# Mutating a nanobody against a DUF1904 domain-containing protein

The target is a DUF1904 domain-containing protein from Gammaproteobacteria: MPHLRISGMERQHIMHMSTALIDTLARLVECPRDHFTIELQHTEFIFDDEMDANGYPMVEVLWFARDKLIQDEVATQITDAIRAQLANDDIDIGVRFTPLSQRDYYENGRHF

The starting nanobody, numbered sequentially rather than by an antibody scheme, is: EVQLVESGGGLVQAGGSLRLSCVASGIDLSDYWAAWYRQPPGNERDWVATILLESTGYADSVKGRFTVSRDNAKNTLYLQMNSLEPEDTATYYCWDSKVPIWGQGTLVTVSS

Computed backbone of the complex, before any changes:
Amino acid sequence: MPHLRISGMERQHIMHMSTALIDTLARLVECPRDHFTIELQHTEFIFDDEMDANGYPMVEVLWFARDKLIQDEVATQITDAIRAQLANDDIDIGVRFTPLSQRDYYENGRHF
Amino acid sequence: EVQLVESGGGLVQAGGSLRLSCVASGIDLSDYWAAWYRQPPGNERDWVATILLESTGYADSVKGRFTVSRDNAKNTLYLQMNSLEPEDTATYYCWDSKVPIWGQGTLVTVSS
């Protein structure tokens, strides 16, 4: 059930990378493709009393955690996918992981 | 020394075809993320196509006309461009997630 929450990116970039990204993540995590969800969050960045043009892509991965080697590779693949969409090598790309607990995560009113 | 060298550009009539090549030296291209970008005269660099293993993605403006491919044995990334339009006029650049540099690009000019 990996859920990718993405902010700081335009919709078309996410759409264009989505198929290839889910393909490689499904192999790495060993999950069926249809367990993945990608959510675009519309956000505004603010700095010094202005709308901030210095915003950057941030991806939050909500998942039942895997070991560190898999996590590192997932972070690399997400970063590379986003970089492939952008023509700007100087922009930061953030990836963070939020582990879900089987006890505390419910789908359709039932936990795992 | 690591280099990316794009080639295959030139002047072509609308409706024509070109195949661009990108050869890496000093580093092996791999089955990691790779992409083609283009920079029209006086404009920003735009994403054209992405490839990861067998998965590909294309900008809407080139979908169905352009095909990205990779031959790891020849250390080469390709872009087959068919049904060229004047709006495809640009300098074309390749990108690979393992190669930390841009090449000089190859100019494609499509005349009506």

All structures and changes in binding described here are computed predictions, not measurements.

1. The first candidate carries W33->F in CDR1. The tryptophan lies against target A20, L21, D80 and A81 and hydrogen-bonds to Q77. In the starting design, this mutation seems unfavorable to predicted binding. The model cannot place the variant reliably, but phenylalanine probably covers less of these helices, and it has no ring NH to offer target Q77.

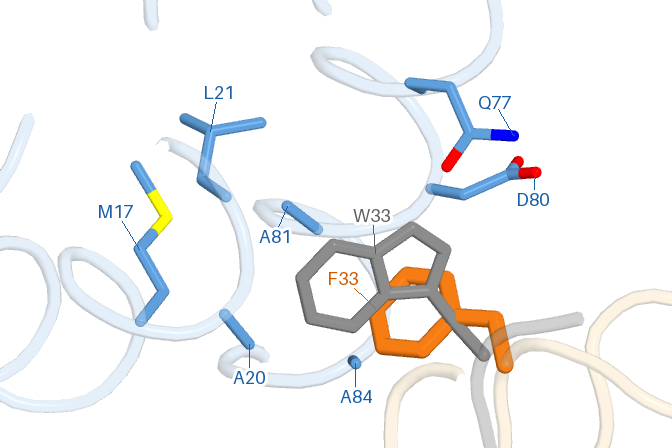
W33->F is overlaid on the earlier pose near target A20, Q77 and D80, with the old side chain gray, the new one orange and target residues blue. Here and below, any dashes link polar atoms that lie close in one sampled model; the text counts only contacts that most of the models share.

2. L53->Y and G57->K alter CDR2 residues that only graze target R27 and H16, respectively. Relative to the best design so far, still the starting one, the pair is predicted to bind worse. No dependable complex emerges. Either larger side chain might crowd the interface, but their effects cannot be separated.

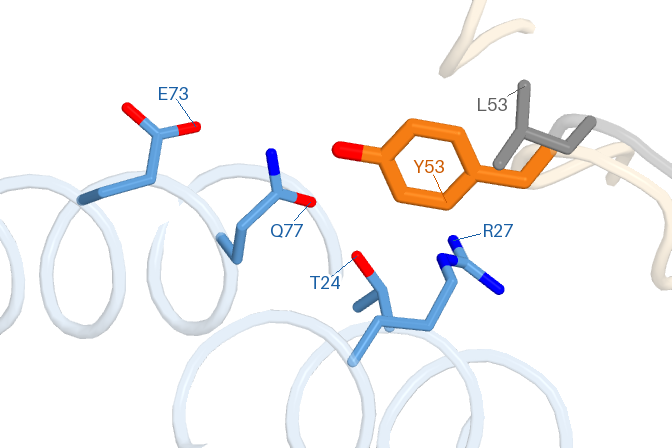
L53->Y is overlaid on the earlier pose near target T24, R27, E73 and Q77.

3. W33->Y replaces the tryptophan that bonds to target Q77, while K98->Q changes a CDR3 lysine with no lasting target contact. Introducing both lowers predicted affinity. The binding geometry is uncertain, and either mutation could contribute. Taken with candidate 1, the result suggests that binder position 33 needs more than just an aromatic ring.

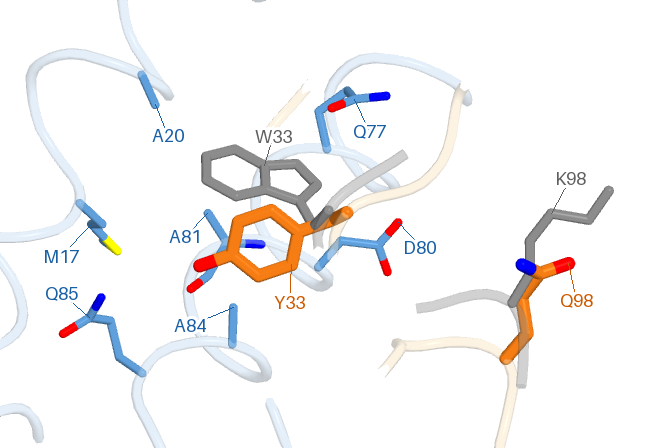
W33->Y and K98->Q are overlaid on the earlier pose near target A20, Q77, D80 and A84.

4. S55->T changes a CDR2 serine that touches target A20 and hydrogen-bonds to D23, and S97->A changes a CDR3 serine resting on target D80. The pair appears favorable to modelled binding and is carried forward. Binder T55 keeps the serine's contacts and reaches target T19, while binder A97 stays against target D80. Elsewhere, binder Y32 gains packing and a hydrogen bond with target D80, and binder L52 meets target A20. The loops may be settling more closely, though neither mutation can take the credit alone.

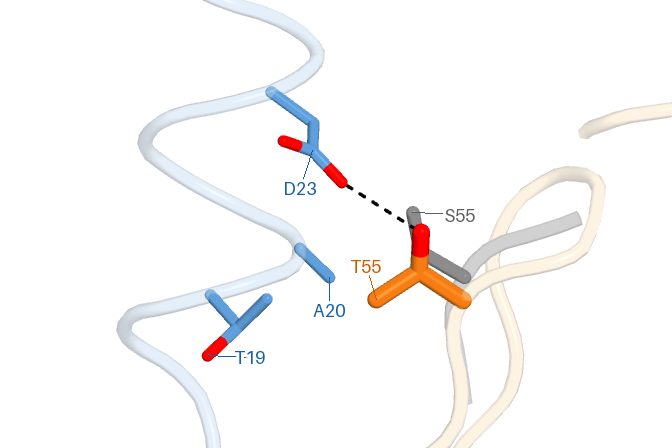
S55->T is shown beside target T19, A20 and D23.

5. Y58->N replaces a CDR2 tyrosine that brushes target H16, and A97->Q replaces the new alanine against target D80. Relative to the best design so far, this candidate is expected to bind far worse. Its contacts cannot be trusted. Glutamine may be too long for the space beside target D80, although losing the tyrosine could also matter.

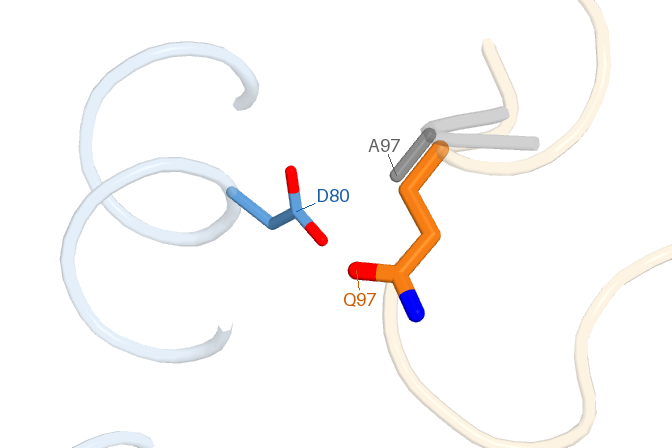
A97->Q is overlaid on the earlier pose beside target D80.

6. W95->M changes the CDR3 tryptophan lying against target R83 and A84, near the end of a helix. Introducing it sharply lowers predicted affinity. The model finds no convincing placement. Methionine is hydrophobic, but its flexible chain is probably a poor substitute for a broad, rigid ring.

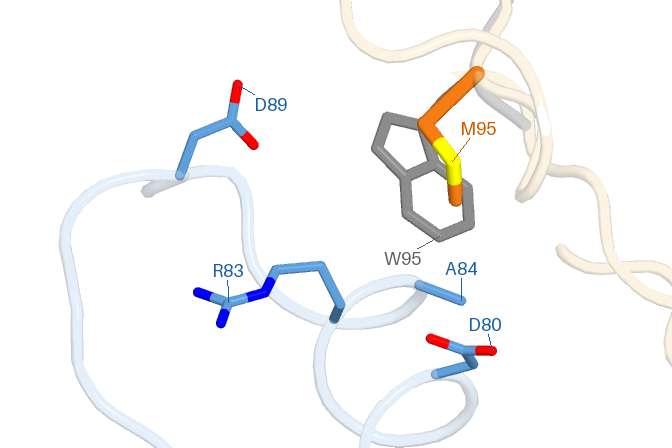
W95->M is overlaid on the earlier pose near target R83, A84 and D89.

7. W95->L puts a branched side chain in place of the same ring over target R83 and A84. In the best design so far, it seems strongly unfavorable to computed binding. The complex is again unresolved. With both leucine and methionine faring badly, hydrophobicity alone appears insufficient, and tryptophan's shape or ring NH may be needed.

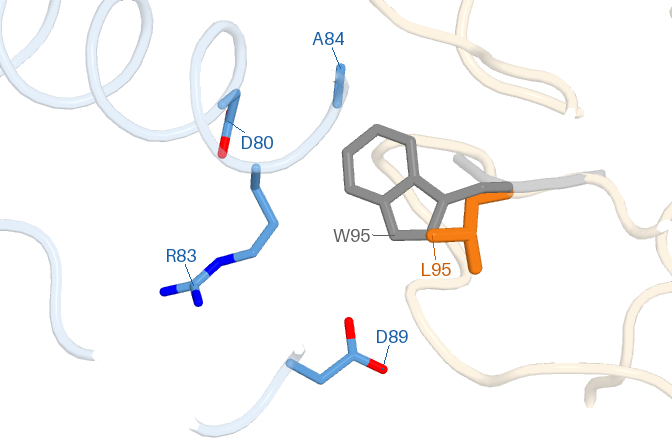
W95->L is overlaid on the earlier pose near target D80, R83 and A84.

8. Y32->I removes the CDR1 tyrosine that rests on target D80 and hydrogen-bonds to it. Compared with the best design so far, the variant is predicted to bind far worse. No reliable structure shows why. Isoleucine's side chain cannot hydrogen-bond, so the aspartate may lose a polar partner with nothing to replace it.

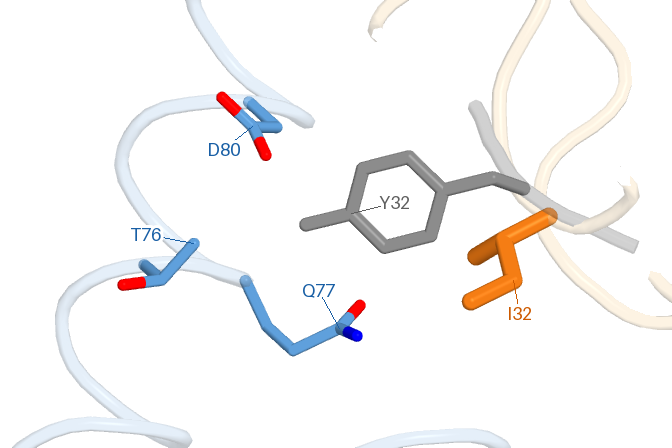
Y32->I is overlaid on the earlier pose near target T76, Q77 and D80.

9. T55->R replaces the threonine that sits against target T19 and A20 and bonds to D23. Introducing arginine greatly lowers modelled affinity. The variant has no well-defined placement. A positive charge near an aspartate looks attractive, but this side chain is probably too long for a position so close to the helix.

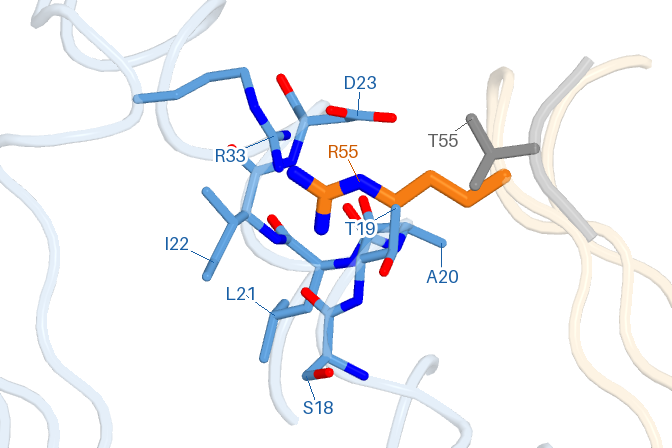
T55->R is overlaid on the earlier pose near target T19, A20, D23 and R33.

10. T55->I keeps threonine's branching beside target T19 and A20 but removes the hydroxyl facing D23. This mutation appears highly unfavorable to predicted binding. Although the new contacts are uncertain, a plausible cause is that target D23 trades a hydrogen-bond donor for a bulkier, nonpolar neighbor.

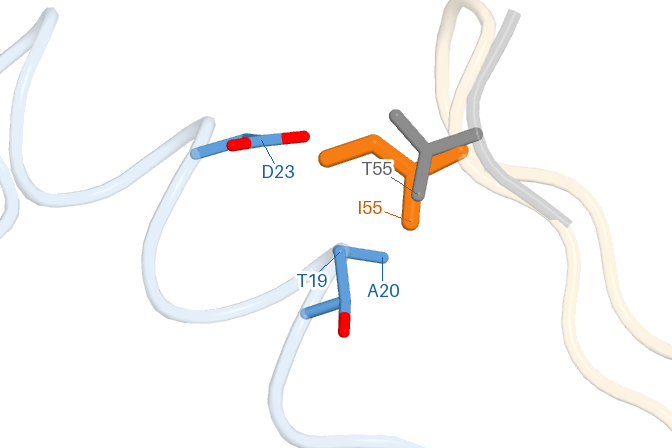
T55->I is overlaid on the earlier pose near target T19, A20 and D23.

11. G57->S adds a small side chain where CDR2 only skims target H16. Relative to the best design so far, it is predicted to bind better, and it is kept. Binder S57 hydrogen-bonds to the backbone of target H16, and framework Y37 of the binder gains packing against target Q85. Hydrogen bonds from binder W47 to the target A84 backbone and from binder D60 to target H16 disappear. The new contacts presumably outweigh these losses.

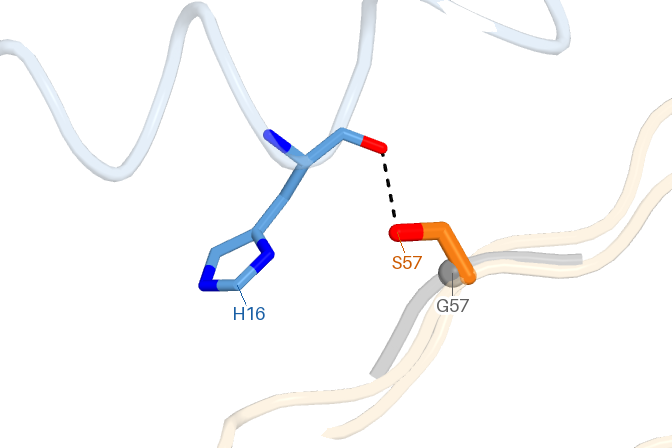
G57->S is shown beside target H16.

12. Y32->F removes the hydroxyl from the tyrosine bonded to target D80, and W95->Q replaces the ring over target R83 and A84. Introducing the pair lowers computed affinity by a wide margin. The model settles on no clear arrangement. Losing a polar contact and a broad packing surface could both hurt, in unknown proportions.

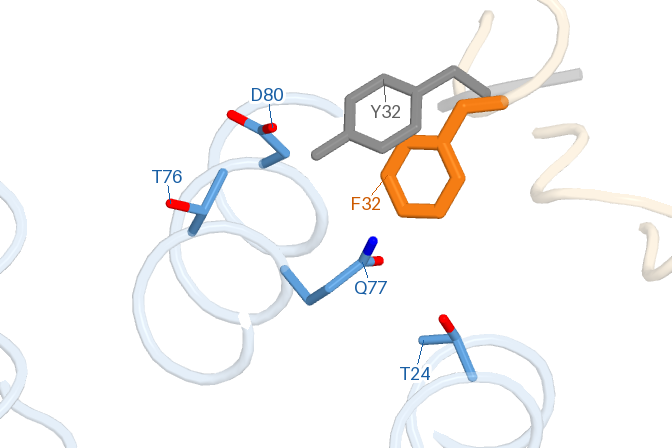
Y32->F is overlaid on the earlier pose near target T76, Q77 and D80.

13. Y32->R and W95->I revisit the tyrosine at target D80 and the tryptophan at target R83 and A84. Together they seem unfavorable to modelled binding. Binder R32 makes no persistent contact, and I95 only grazes target R83. Binder K98 now forms a salt bridge with target D80, binder W33 and A97 reach target A84, and binder Y37 loses its packing on target Q85. The gains apparently fail to repay what the aromatic residues supplied.

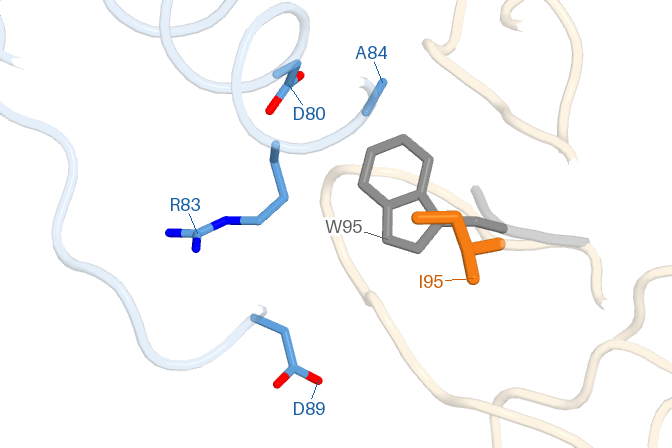
W95->I is shown with target D80, R83, A84 and D89.

14. T55->L again replaces the threonine that touches target T19 and A20 and bonds to D23. Against the best design so far, it is expected to bind worse. Leucine contacts target A20 and D23, but the hydrogen bond and the T19 contact are gone. Binder Y32 reaches target Q77, binder W47 regains its bond to the target A84 backbone, and binder Y37 stops packing against target Q85. The missing hydroxyl is a likely cause, shared with the arginine and isoleucine variants.

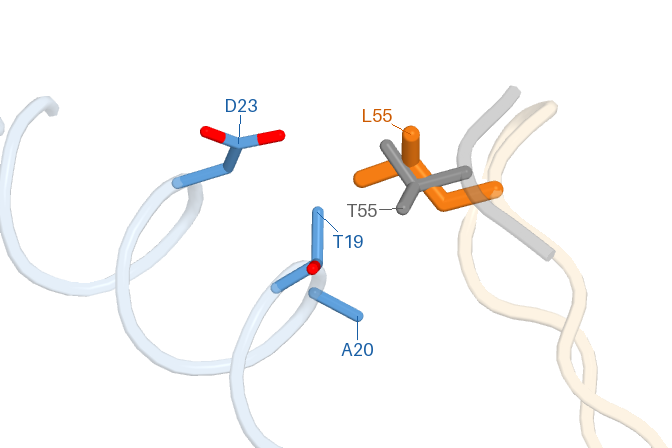
T55->L is shown beside target T19, A20 and D23.

15. A97->N puts an amide where alanine's methyl group meets target D80. Introducing it steeply lowers predicted affinity. No trustworthy placement results. Because this mutation comes alone, it strengthens the suspicion from candidate 5 that binder position 97 has little spare room.

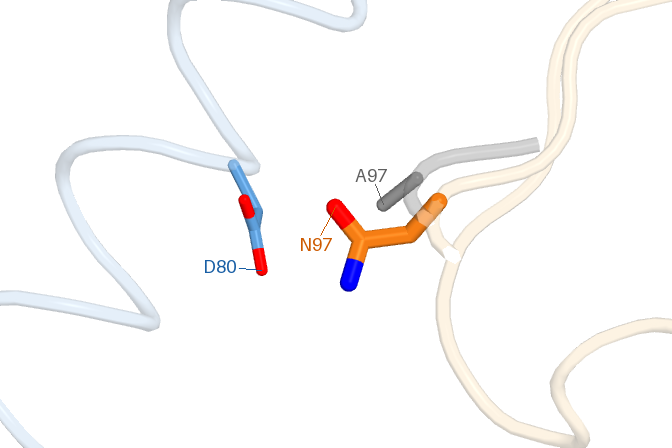
A97->N is overlaid on the earlier pose beside target D80.

16. Y32->H replaces the tyrosine bonded to target D80, and K98->R replaces a lysine with no stable target partner. In the best design so far, the pair appears favorable to predicted binding, and both are retained. Binder H32 has no consistent contact, while R98 lies against target D80 and forms a salt bridge with it. Binder W33 reaches target A84, binder W95 bonds to the target R83 backbone, and binder A97 touches that same arginine. Binder Y37 gives up its packing on target Q85. The new arginine may take over the tyrosine's role, but neither mutation is tested alone.

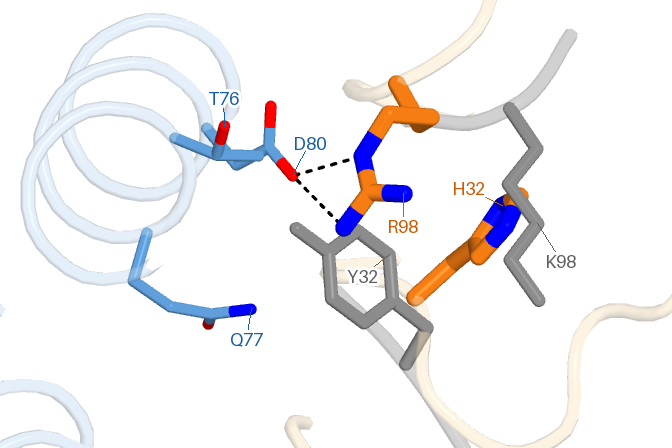
K98->R and Y32->H are shown near target T76, Q77 and D80.

17. T55->S restores the original residue where threonine meets target T19, A20 and D23. Relative to the best design so far, it is predicted to bind about the same, so threonine stays. Serine loses target T19 but keeps the A20 contact and the D23 hydrogen bond. The hydroxyl therefore seems to matter more than the methyl group. This hints that S97->A drives the gain in candidate 4, though the surrounding sequence now differs.

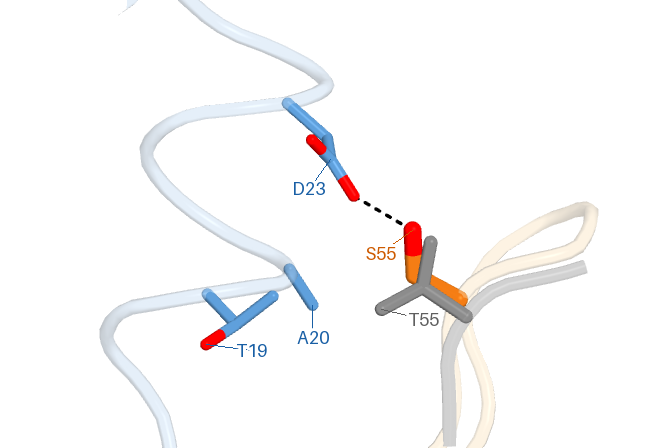
T55->S is shown beside target T19, A20 and D23.

18. P100->R changes a CDR3 proline that leans on target R83. Introducing it raises predicted affinity, and it is adopted. Binder R100 still lies against target R83, bringing like charges close, but also forms a salt bridge with D90 in the adjoining target loop. Binder Y37 gains a bond to the target A87 backbone, while binder T50 loses its bond to target Q85 and binder W95 its packing on target R83. The salt bridge plausibly outweighs the repulsion and the lost contacts.

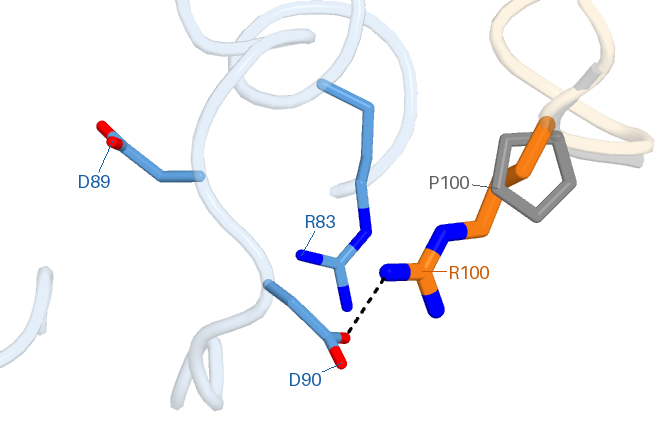
P100->R is shown with target R83, D89 and D90.

The best design overall is candidate 18, which combines Y32->H, S55->T, G57->S, S97->A, K98->R and P100->R. It is predicted to bind far better than the starting nanobody, and its interface is modelled with confidence.

Its sequence is: EVQLVESGGGLVQAGGSLRLSCVASGIDLSDHWAAWYRQPPGNERDWVATILLETTSYADSVKGRFTVSRDNAKNTLYLQMNSLEPEDTATYYCWDARVRIWGQGTLVTVSS

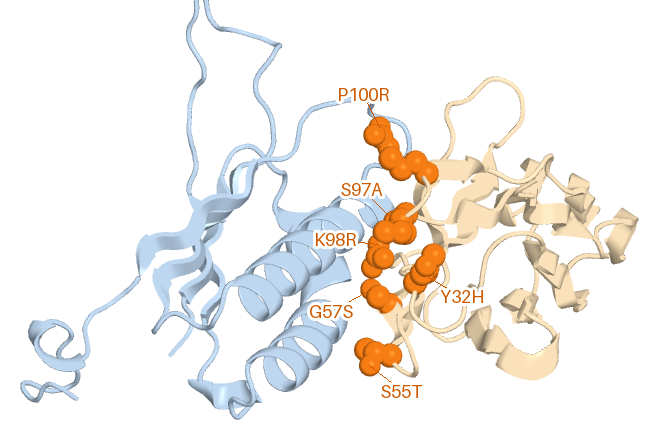
The whole final complex is shown with the target pale blue, the binder pale orange and the side chains that differ from the start as orange spheres.

Against this target, the predictions favor tryptophan at binder positions 33 and 95. W33 spans the target helices bearing A20 and D80 and bonds to Q77, while W95 bonds to the target R83 backbone and touches A87. The binder's Y37, R45, W47, L52 and W102 extend the interface, although no mutation tests their importance.

Close to the helices, small side chains are favored: threonine or serine at binder position 55 for target D23, serine at 57 for the target H16 backbone, and alanine at 97 against target D80, R83 and A84. Arginines at binder positions 98 and 100 pair with target D80 and D90, respectively, with the former supported only alongside histidine at 32.

The predictions argue against shrinking either tryptophan, putting a larger residue without a hydroxyl at 55, placing an amide side chain at 97, or removing binder Y32 without giving target D80 another polar partner.